# Shaping a minibinder to an acidic face of a Janibacter DUF4259 protein

A surface crowded with aspartate and glutamate poses a chemical problem: carboxylates are well solvated, and a binder that covers them has to replace the interactions they had with water. The site on this DUF4259 domain-containing protein from Janibacter mixed such groups with tryptophans and small nonpolar patches. An 87-residue minibinder was altered against it in steps, each compared with the best design so far, called the template. All structures and changes in binding described here were computed, and none was measured.

Target sequence: MILDEVLSAVQDDWVAEVEIYSLCLEAMSEEAGHDPDPVDVRAAAIEVAAGGVEQGLLVAGDLTRSGFVAWDLSPQESVARLREAWLGAAHPDVDWGEVAWFDSTEAGDARAGQSTSHS

Starting binder: MRAVAEEIPHKGLNPDIRGVYLASVLDDDGRKIAKFKFFLKRDNTVRVLPGRKADKETPSRPTPEEAEAIKAMIRAKFPGVKRIEVQ

Co-folded model of the target and the binder:
Amino acid sequence: MILDEVLSAVQDDWVAEVEIYSLCLEAMSEEAGHDPDPVDVRAAAIEVAAGGVEQGLLVAGDLTRSGFVAWDLSPQESVARLREAWLGAAHPDVDWGEVAWFDSTEAGDARAGQSTSHS
Amino acid sequence: MRAVAEEIPHKGLNPDIRGVYLASVLDDDGRKIAKFKFFLKRDNTVRVLPGRKADKETPSRPTPEEAEAIKAMIRAKFPGVKRIEVQ
């Protein structure tokens, strides 16, 4: 599951939205045997991120100079914000984390441990 | 085409990671055309993750030219690097 790959990645470091997009792109490309429509990749990435937040496995926030700062929003409000920002954002410059950064919760960490049973 | 890197705060839970960086790839006019996150590991290897292109709808994998720009910058910035893995 792509969400489990995100949870594994968060064990190394906070994850930006583009990293979720890239995981979806890689998985969808491999399954299809060709590059998928980017609109479909974004939609899948949004659903992975939203699912992780809704399930209490991920927390959305910002990366500041002092580190990750969770949004002061409910999971439902965070999901609404990330959908709106991801579907609507357009900038001429490439900026990492335009939509969101993600940290794992304690439940997310526990699930990541189950997926990497050896190591 | 050239690349530059900035160090960013990292979570610090994985003891194998020395630092986390964002590489910006610039065209000959100095425009940012892509960004990629990379980890500098304590064993002097680097792992470059899939990143973001200026065109948000294109695939996030580096082109061969972008990968070579990133590798050149990493070798210059970290002369002890043994291996650079680009995803």

## The binder loop from 57 to 62

Step 1 was P59→A, at a loop proline that only grazed target L25. Predicted affinity was higher, and this design became the template. Alanine grazed L25 too, so the contacts did not explain the gain, though a less constrained backbone may have helped the loop settle.

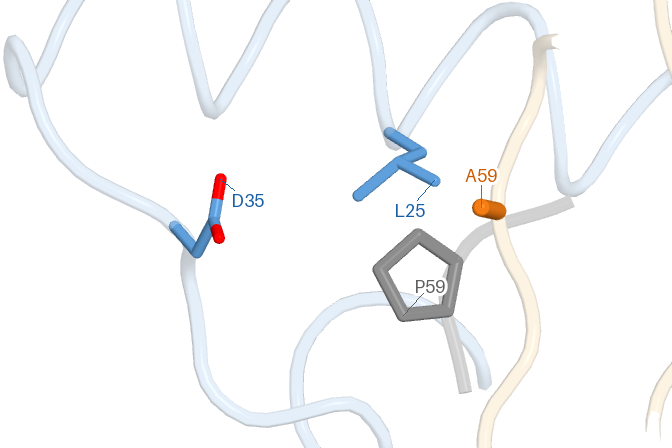
P59→A near target L25 and D35, with the old side chain in gray, the new one in orange and target residues in blue. Dashes in these pictures mark polar contacts in a single prediction; the text follows the consensus of the predictions, so the two can differ.

Step 2 combined E57→P/P62→A, at loop positions with no lasting contact with the target. The pair was predicted to boost binding and joined the template. P57 lay against target P38 and made a backbone hydrogen bond to target Y21, while A62 stayed unengaged. Binder P9 also reached target L63, and binder R52 and T58 gained hydrogen bonds to the target's D93 backbone and D35, respectively. Trading a carboxylate for a compact ring plausibly suited this acidic target, but neither swap was tested alone.

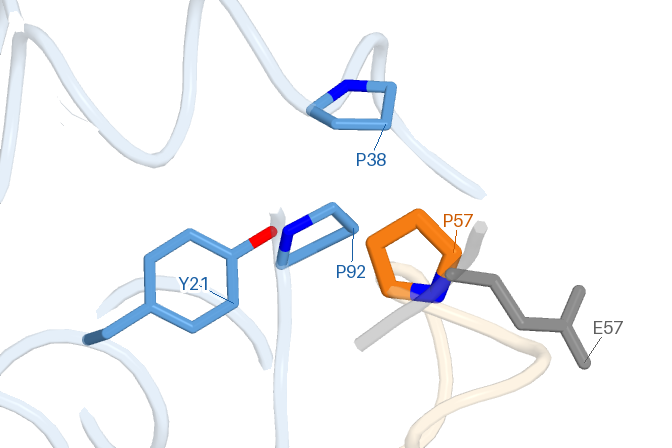
E57→P with target Y21, P38 and P92.

## The strands facing target D13 and W96

Step 3 made K37→R/F39→P in the third strand. K37 had formed salt bridges with target D13 and E19, hydrogen-bonded to the target's W14 backbone and leaned on its E19 and W96; F39 had rested against target D13. Predicted affinity was far lower, and no reliable bound arrangement emerged. Proline lacks the amide hydrogen used in strand pairing, and arginine's broad tip may have fitted poorly, so either swap could have been responsible.

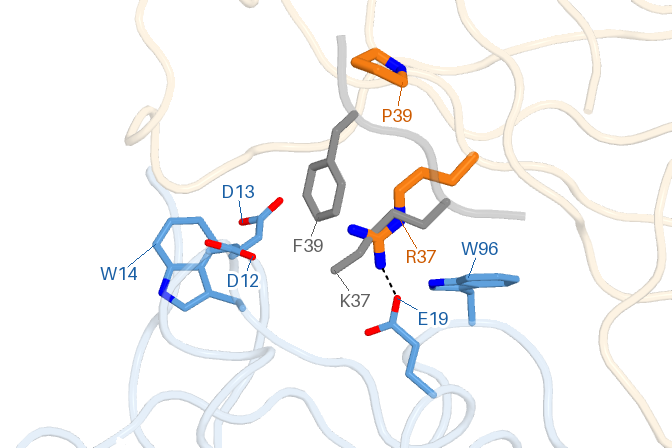
K37→R/F39→P with target D12, D13, W14, E19 and W96.

In step 4, L22→G removed a second-strand side chain that had lain against target W96. This was predicted to diminish binding greatly, and the binder could not be placed with any certainty. Glycine probably left the indole without a nonpolar partner and may also have loosened the strand.

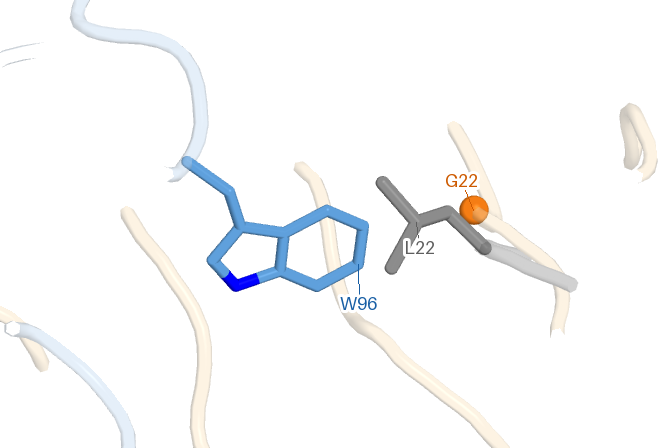
L22→G beside target W96.

Step 5, V20→A, trimmed a residue on the same strand that had touched target D13. Predicted affinity was about the same, and the template kept valine. Alanine only brushed D13, suggesting that the fuller contact contributed little.

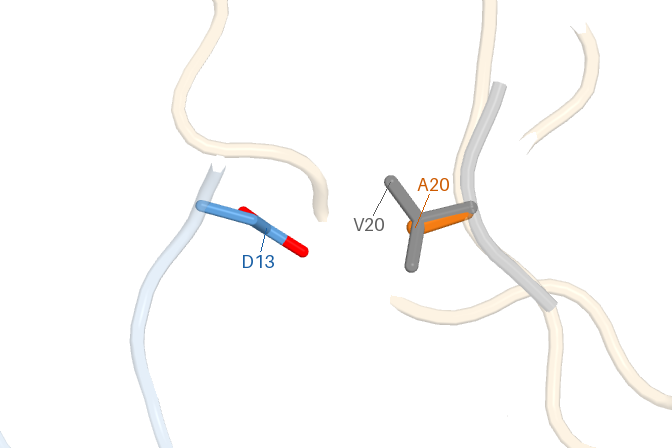
V20→A beside target D13.

Step 6 tried K37→Y, replacing the lysine that bridged target D13 and E19. The swap was predicted to diminish binding sharply. The binder shifted, with tyrosine lying against target V18, W96 and W101 and hydrogen-bonding to the target's G97 backbone. Binder residues 10, 11 and 13 gained contacts around target D12 and D13, but binder K11 lost its hydrogen bond to target S104, and binder I17 and V20 lost their contacts. Aromatic packing apparently could not replace a positive charge set between carboxylates.

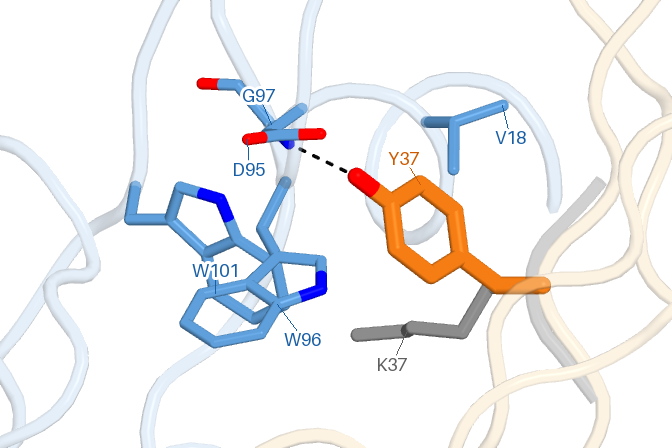
K37→Y, with the old binder laid onto the new pose, among target V18, D95, W96, G97 and W101.

## Around target E26 and E19

Step 7 paired I33→K/R61→F. I33, in the third strand, had skimmed target V94, and the loop residue R61 had formed a salt bridge with target E26. Predicted affinity fell a long way. K33 found no stable partner, and F61 lay against E26 with no charge to offer it. Binder R52 gained contacts along target D93 to D95, while binder K35 left target V94. The lost salt bridge was a likely cost, though the effect of K33 could not be separated from it.

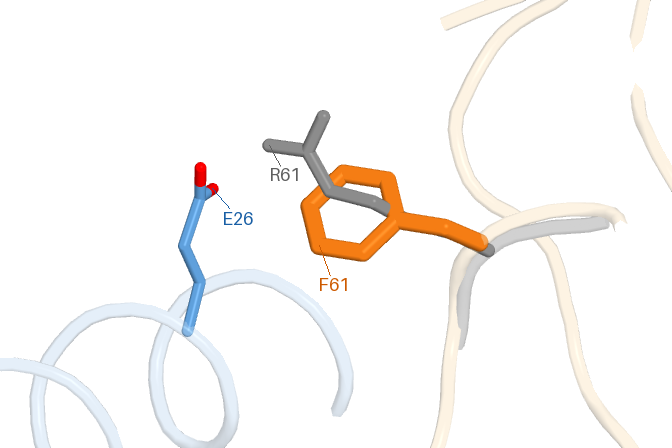
R61→F beside target E26.

Step 8 introduced L49→K where a loop leucine had only just reached target E19. Binding was predicted to stay essentially unchanged, so the template stood. The lysine did form a salt bridge with E19. That carboxylate already had binder K37 as a partner, and another ion pair may have repaid little more than the cost of shedding water.

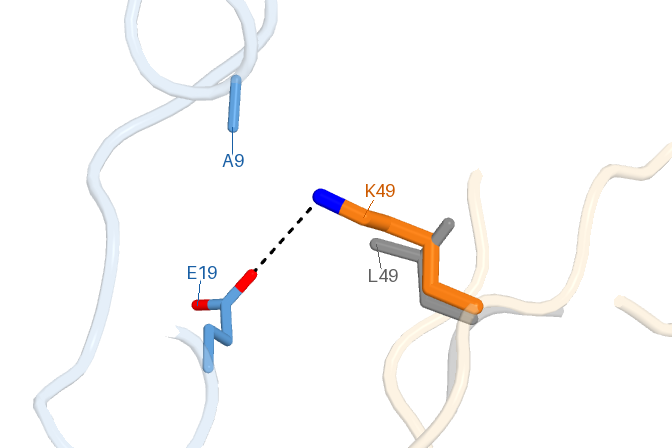
L49→K with target A9 and E19.

## The binder loop along target V10 to W14

Step 9 was L13→G, at a loop residue in glancing contact with target Q11. Predicted affinity was higher, and glycine entered the template. The contact remained just as faint and offered no explanation. Glycine may have allowed a more comfortable turn, or simply removed a nonpolar side chain with little to do.

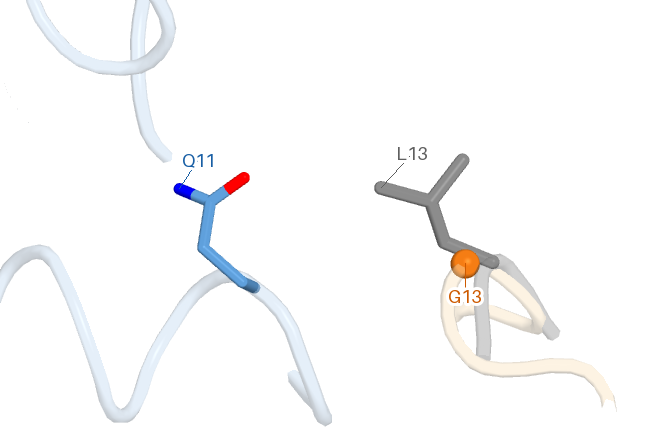
L13→G beside target Q11.

Step 10 tested K11→H. This loop lysine had formed a salt bridge with target D103, hydrogen-bonded to target S104 and the V10 backbone, and lain along target D13 and W14, with its own backbone bonded to D13. A large drop in affinity was predicted. Histidine kept the packing and the backbone bond to D13 but lost V10, D103 and S104. Being shorter and mostly neutral, it probably could not stand in for a charged group on a long tether.

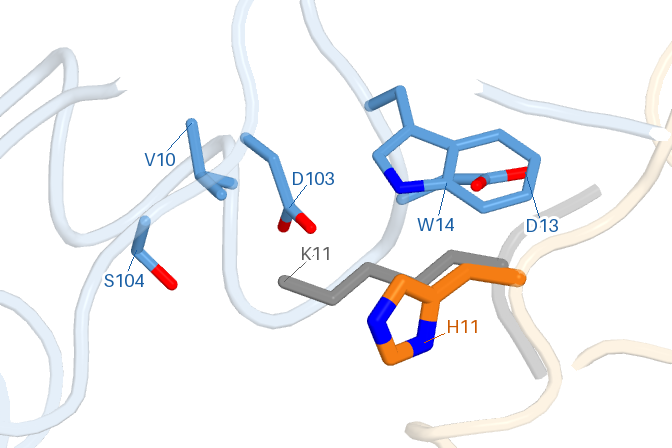
K11→H with target V10, D13, W14, D103 and S104.

## Near target P38 and W96

In step 11, P57→F replaced the proline that touched target P38 and bonded through its backbone to target Y21. This was predicted to diminish binding. Phenylalanine met target P92 instead of either partner, and binder I8 lost touch with target L63. The larger ring seemed unable to use proline's niche, and the loop also lost a backbone restraint.

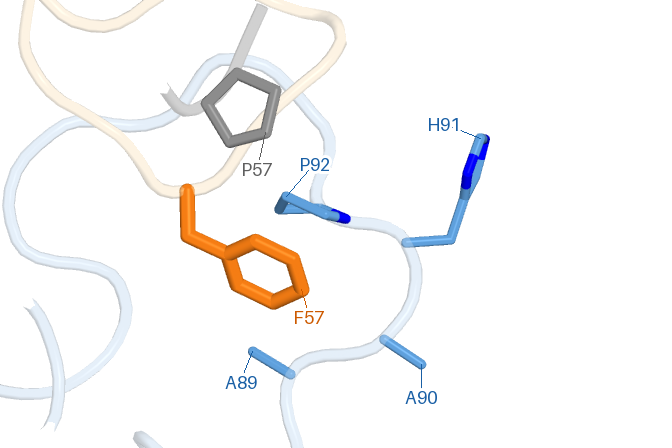
P57→F, with the old binder laid onto the new pose, near target A89, A90, H91 and P92.

Step 12, F36→G, removed a third-strand ring from a residue with only marginal contact with target W96. Predicted affinity was much lower. Glycine still grazed W96, but the binder shifted: its K32 and K35 gained polar contacts along target D93 to D95, while its P9, G51 and R52 lost contacts with target L63, S22 and V94, respectively. Because strand side chains alternate sides, F36 probably pointed inward and supported the surface that presented binder K35 and K37.

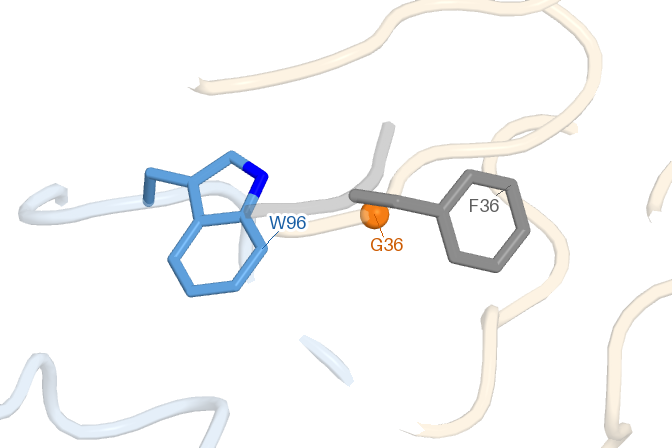
F36→G near target W96.

## From target L63 and R65 across to D13

Step 13 made P9→D in a loop where proline had rested on target L63 and R65. The swap was predicted to diminish binding severely. Aspartate hydrogen-bonded to the target's G67 backbone and made no salt bridge with R65, although binder K32 gained one with target D95. The patch seemed to suit a compact nonpolar ring better than a carboxylate, despite the nearby arginine.

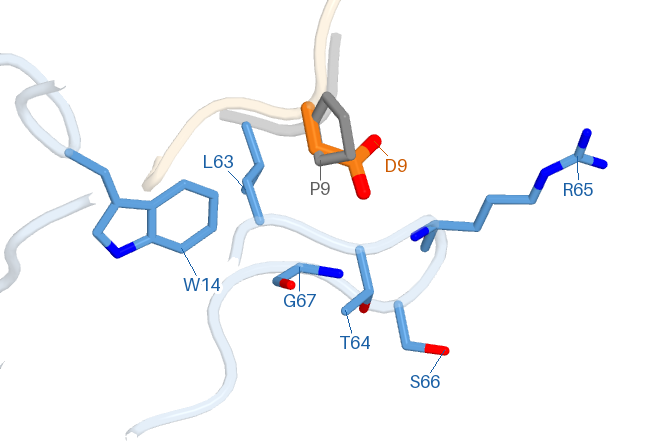
P9→D with target W14 and L63 to G67.

Step 14, V20→I, enlarged the strand residue touching target D13. Predicted affinity was lower. Isoleucine still touched D13, binder P9 reached target G67, and binder K32 paired with target D95, none of which explained the loss. Since alanine had been tolerated, the position may have had little room for extra bulk.

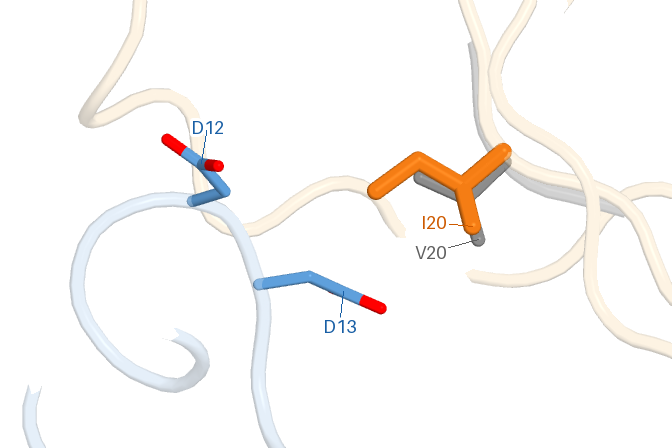
V20→I with target D12 and D13.

Step 15 combined P9→Y/L22→M, altering the binder's contacts with target L63 and R65 and with target W96. Together they were predicted to diminish binding greatly. Tyrosine merely skimmed target W14, L63, R65 and G67, whereas methionine stayed against W96. Binder I8 left target L63, and binder K37 no longer lay against target E19. A poor fit at position 9 would agree with step 13, but methionine could have shared the blame.

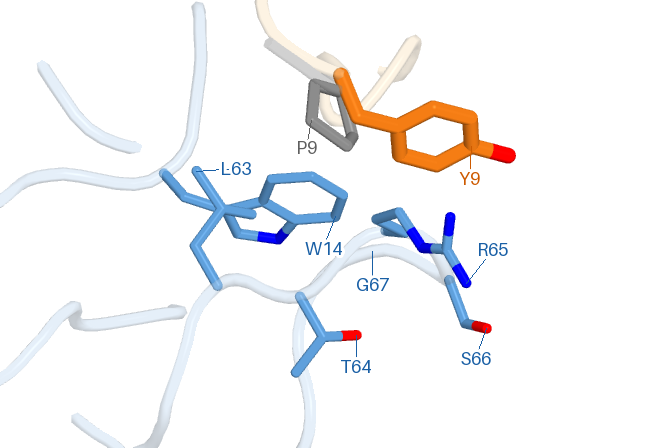
P9→Y with target W14 and L63 to G67.

## The loops facing target D103 and D35

Step 16 made K11→R/A59→P, changing the lysine paired with target D103 and restoring proline where alanine grazed target L25. Predicted affinity came out lower. Arginine kept lysine's partners and added a salt bridge to target D109, while P59 lay against target V18 and Y21. Binder K32, L49 and T58 gained contacts, but binder I8 and P9 left target L63, and binder K35 left target W96. Undoing step 1 could have accounted for the decline, so arginine's own effect remained unresolved.

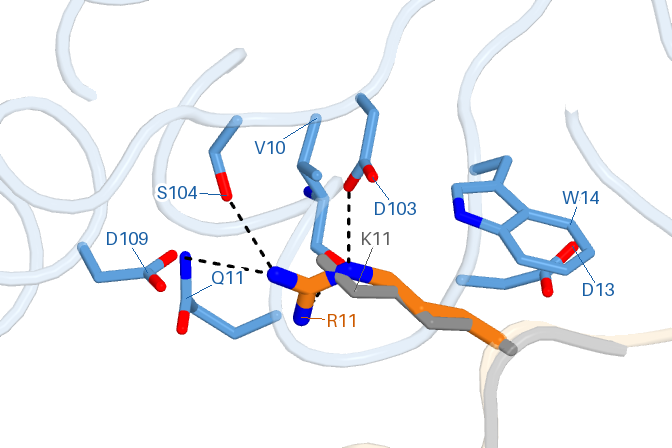
K11→R with target V10, Q11, D13, W14, D103, S104 and D109.

Step 17 paired I17→F/T58→L, at loop residues that had touched target D12 and target D35 and P38, respectively. The combination was predicted to diminish binding. Both kept their partners, L58 added target P36, and binder K35 gained contact with target D95, while binder V20 left target D13. More nonpolar bulk beside carboxylates may have displaced water without replacing its hydrogen bonds, though neither swap was isolated.

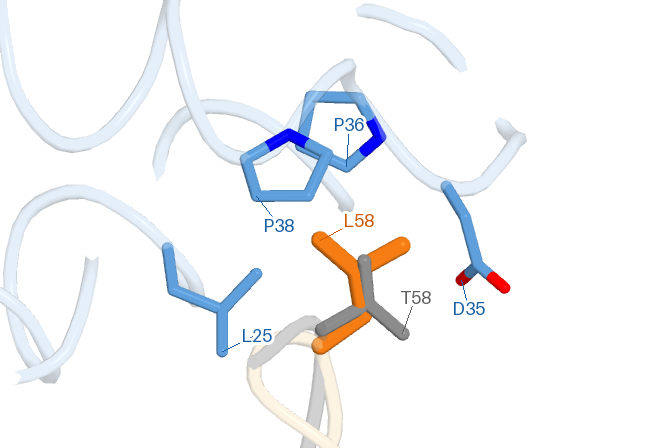
T58→L with target L25, D35, P36 and P38.

## The design as a whole

The best design was the template left by step 9, carrying L13→G/E57→P/P59→A/P62→A. Its predicted affinity was far higher than that of the starting binder, and its interface was modelled with confidence.

Final binder: MRAVAEEIPHKGGNPDIRGVYLASVLDDDGRKIAKFKFFLKRDNTVRVLPGRKADKPTASRATPEEAEAIKAMIRAKFPGVKRIEVQ

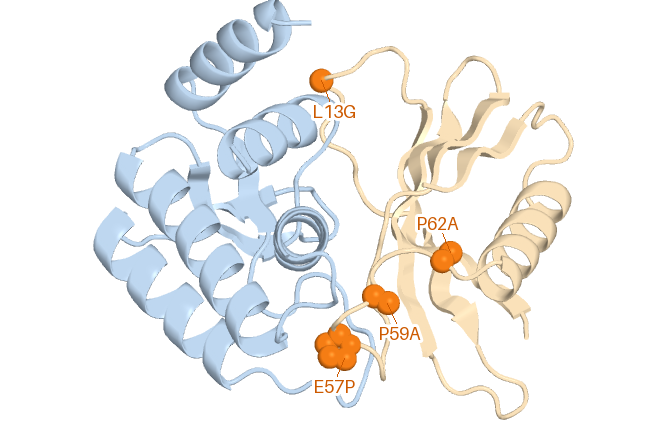
The final complex, with the target in pale blue, the binder in pale orange and side chains that differ from the start as orange spheres.

The predictions favored long, positively charged side chains placed among the target's carboxylates: binder K11 at target D103 and S104, and binder K37 between target D13 and E19. Binder R61 at target E26 probably mattered too, on the evidence of a paired swap. Nonpolar support came from binder L22 against target W96, P9 against target L63 and R65, and P57 against target P38, with binder F36 likely bracing the fold. Binder position 20 suited a small side chain, and the loops did better with glycine at 13 and alanine at 59.

The predictions argued against losing the charge at binder position 11 or 37, putting glycine at strand position 22 or 36, placing aspartate at 9, or adding bulk at 20 or 57. An extra salt bridge alone did not ensure higher predicted affinity, and the favored designs kept the central lysines while changing the loops around them.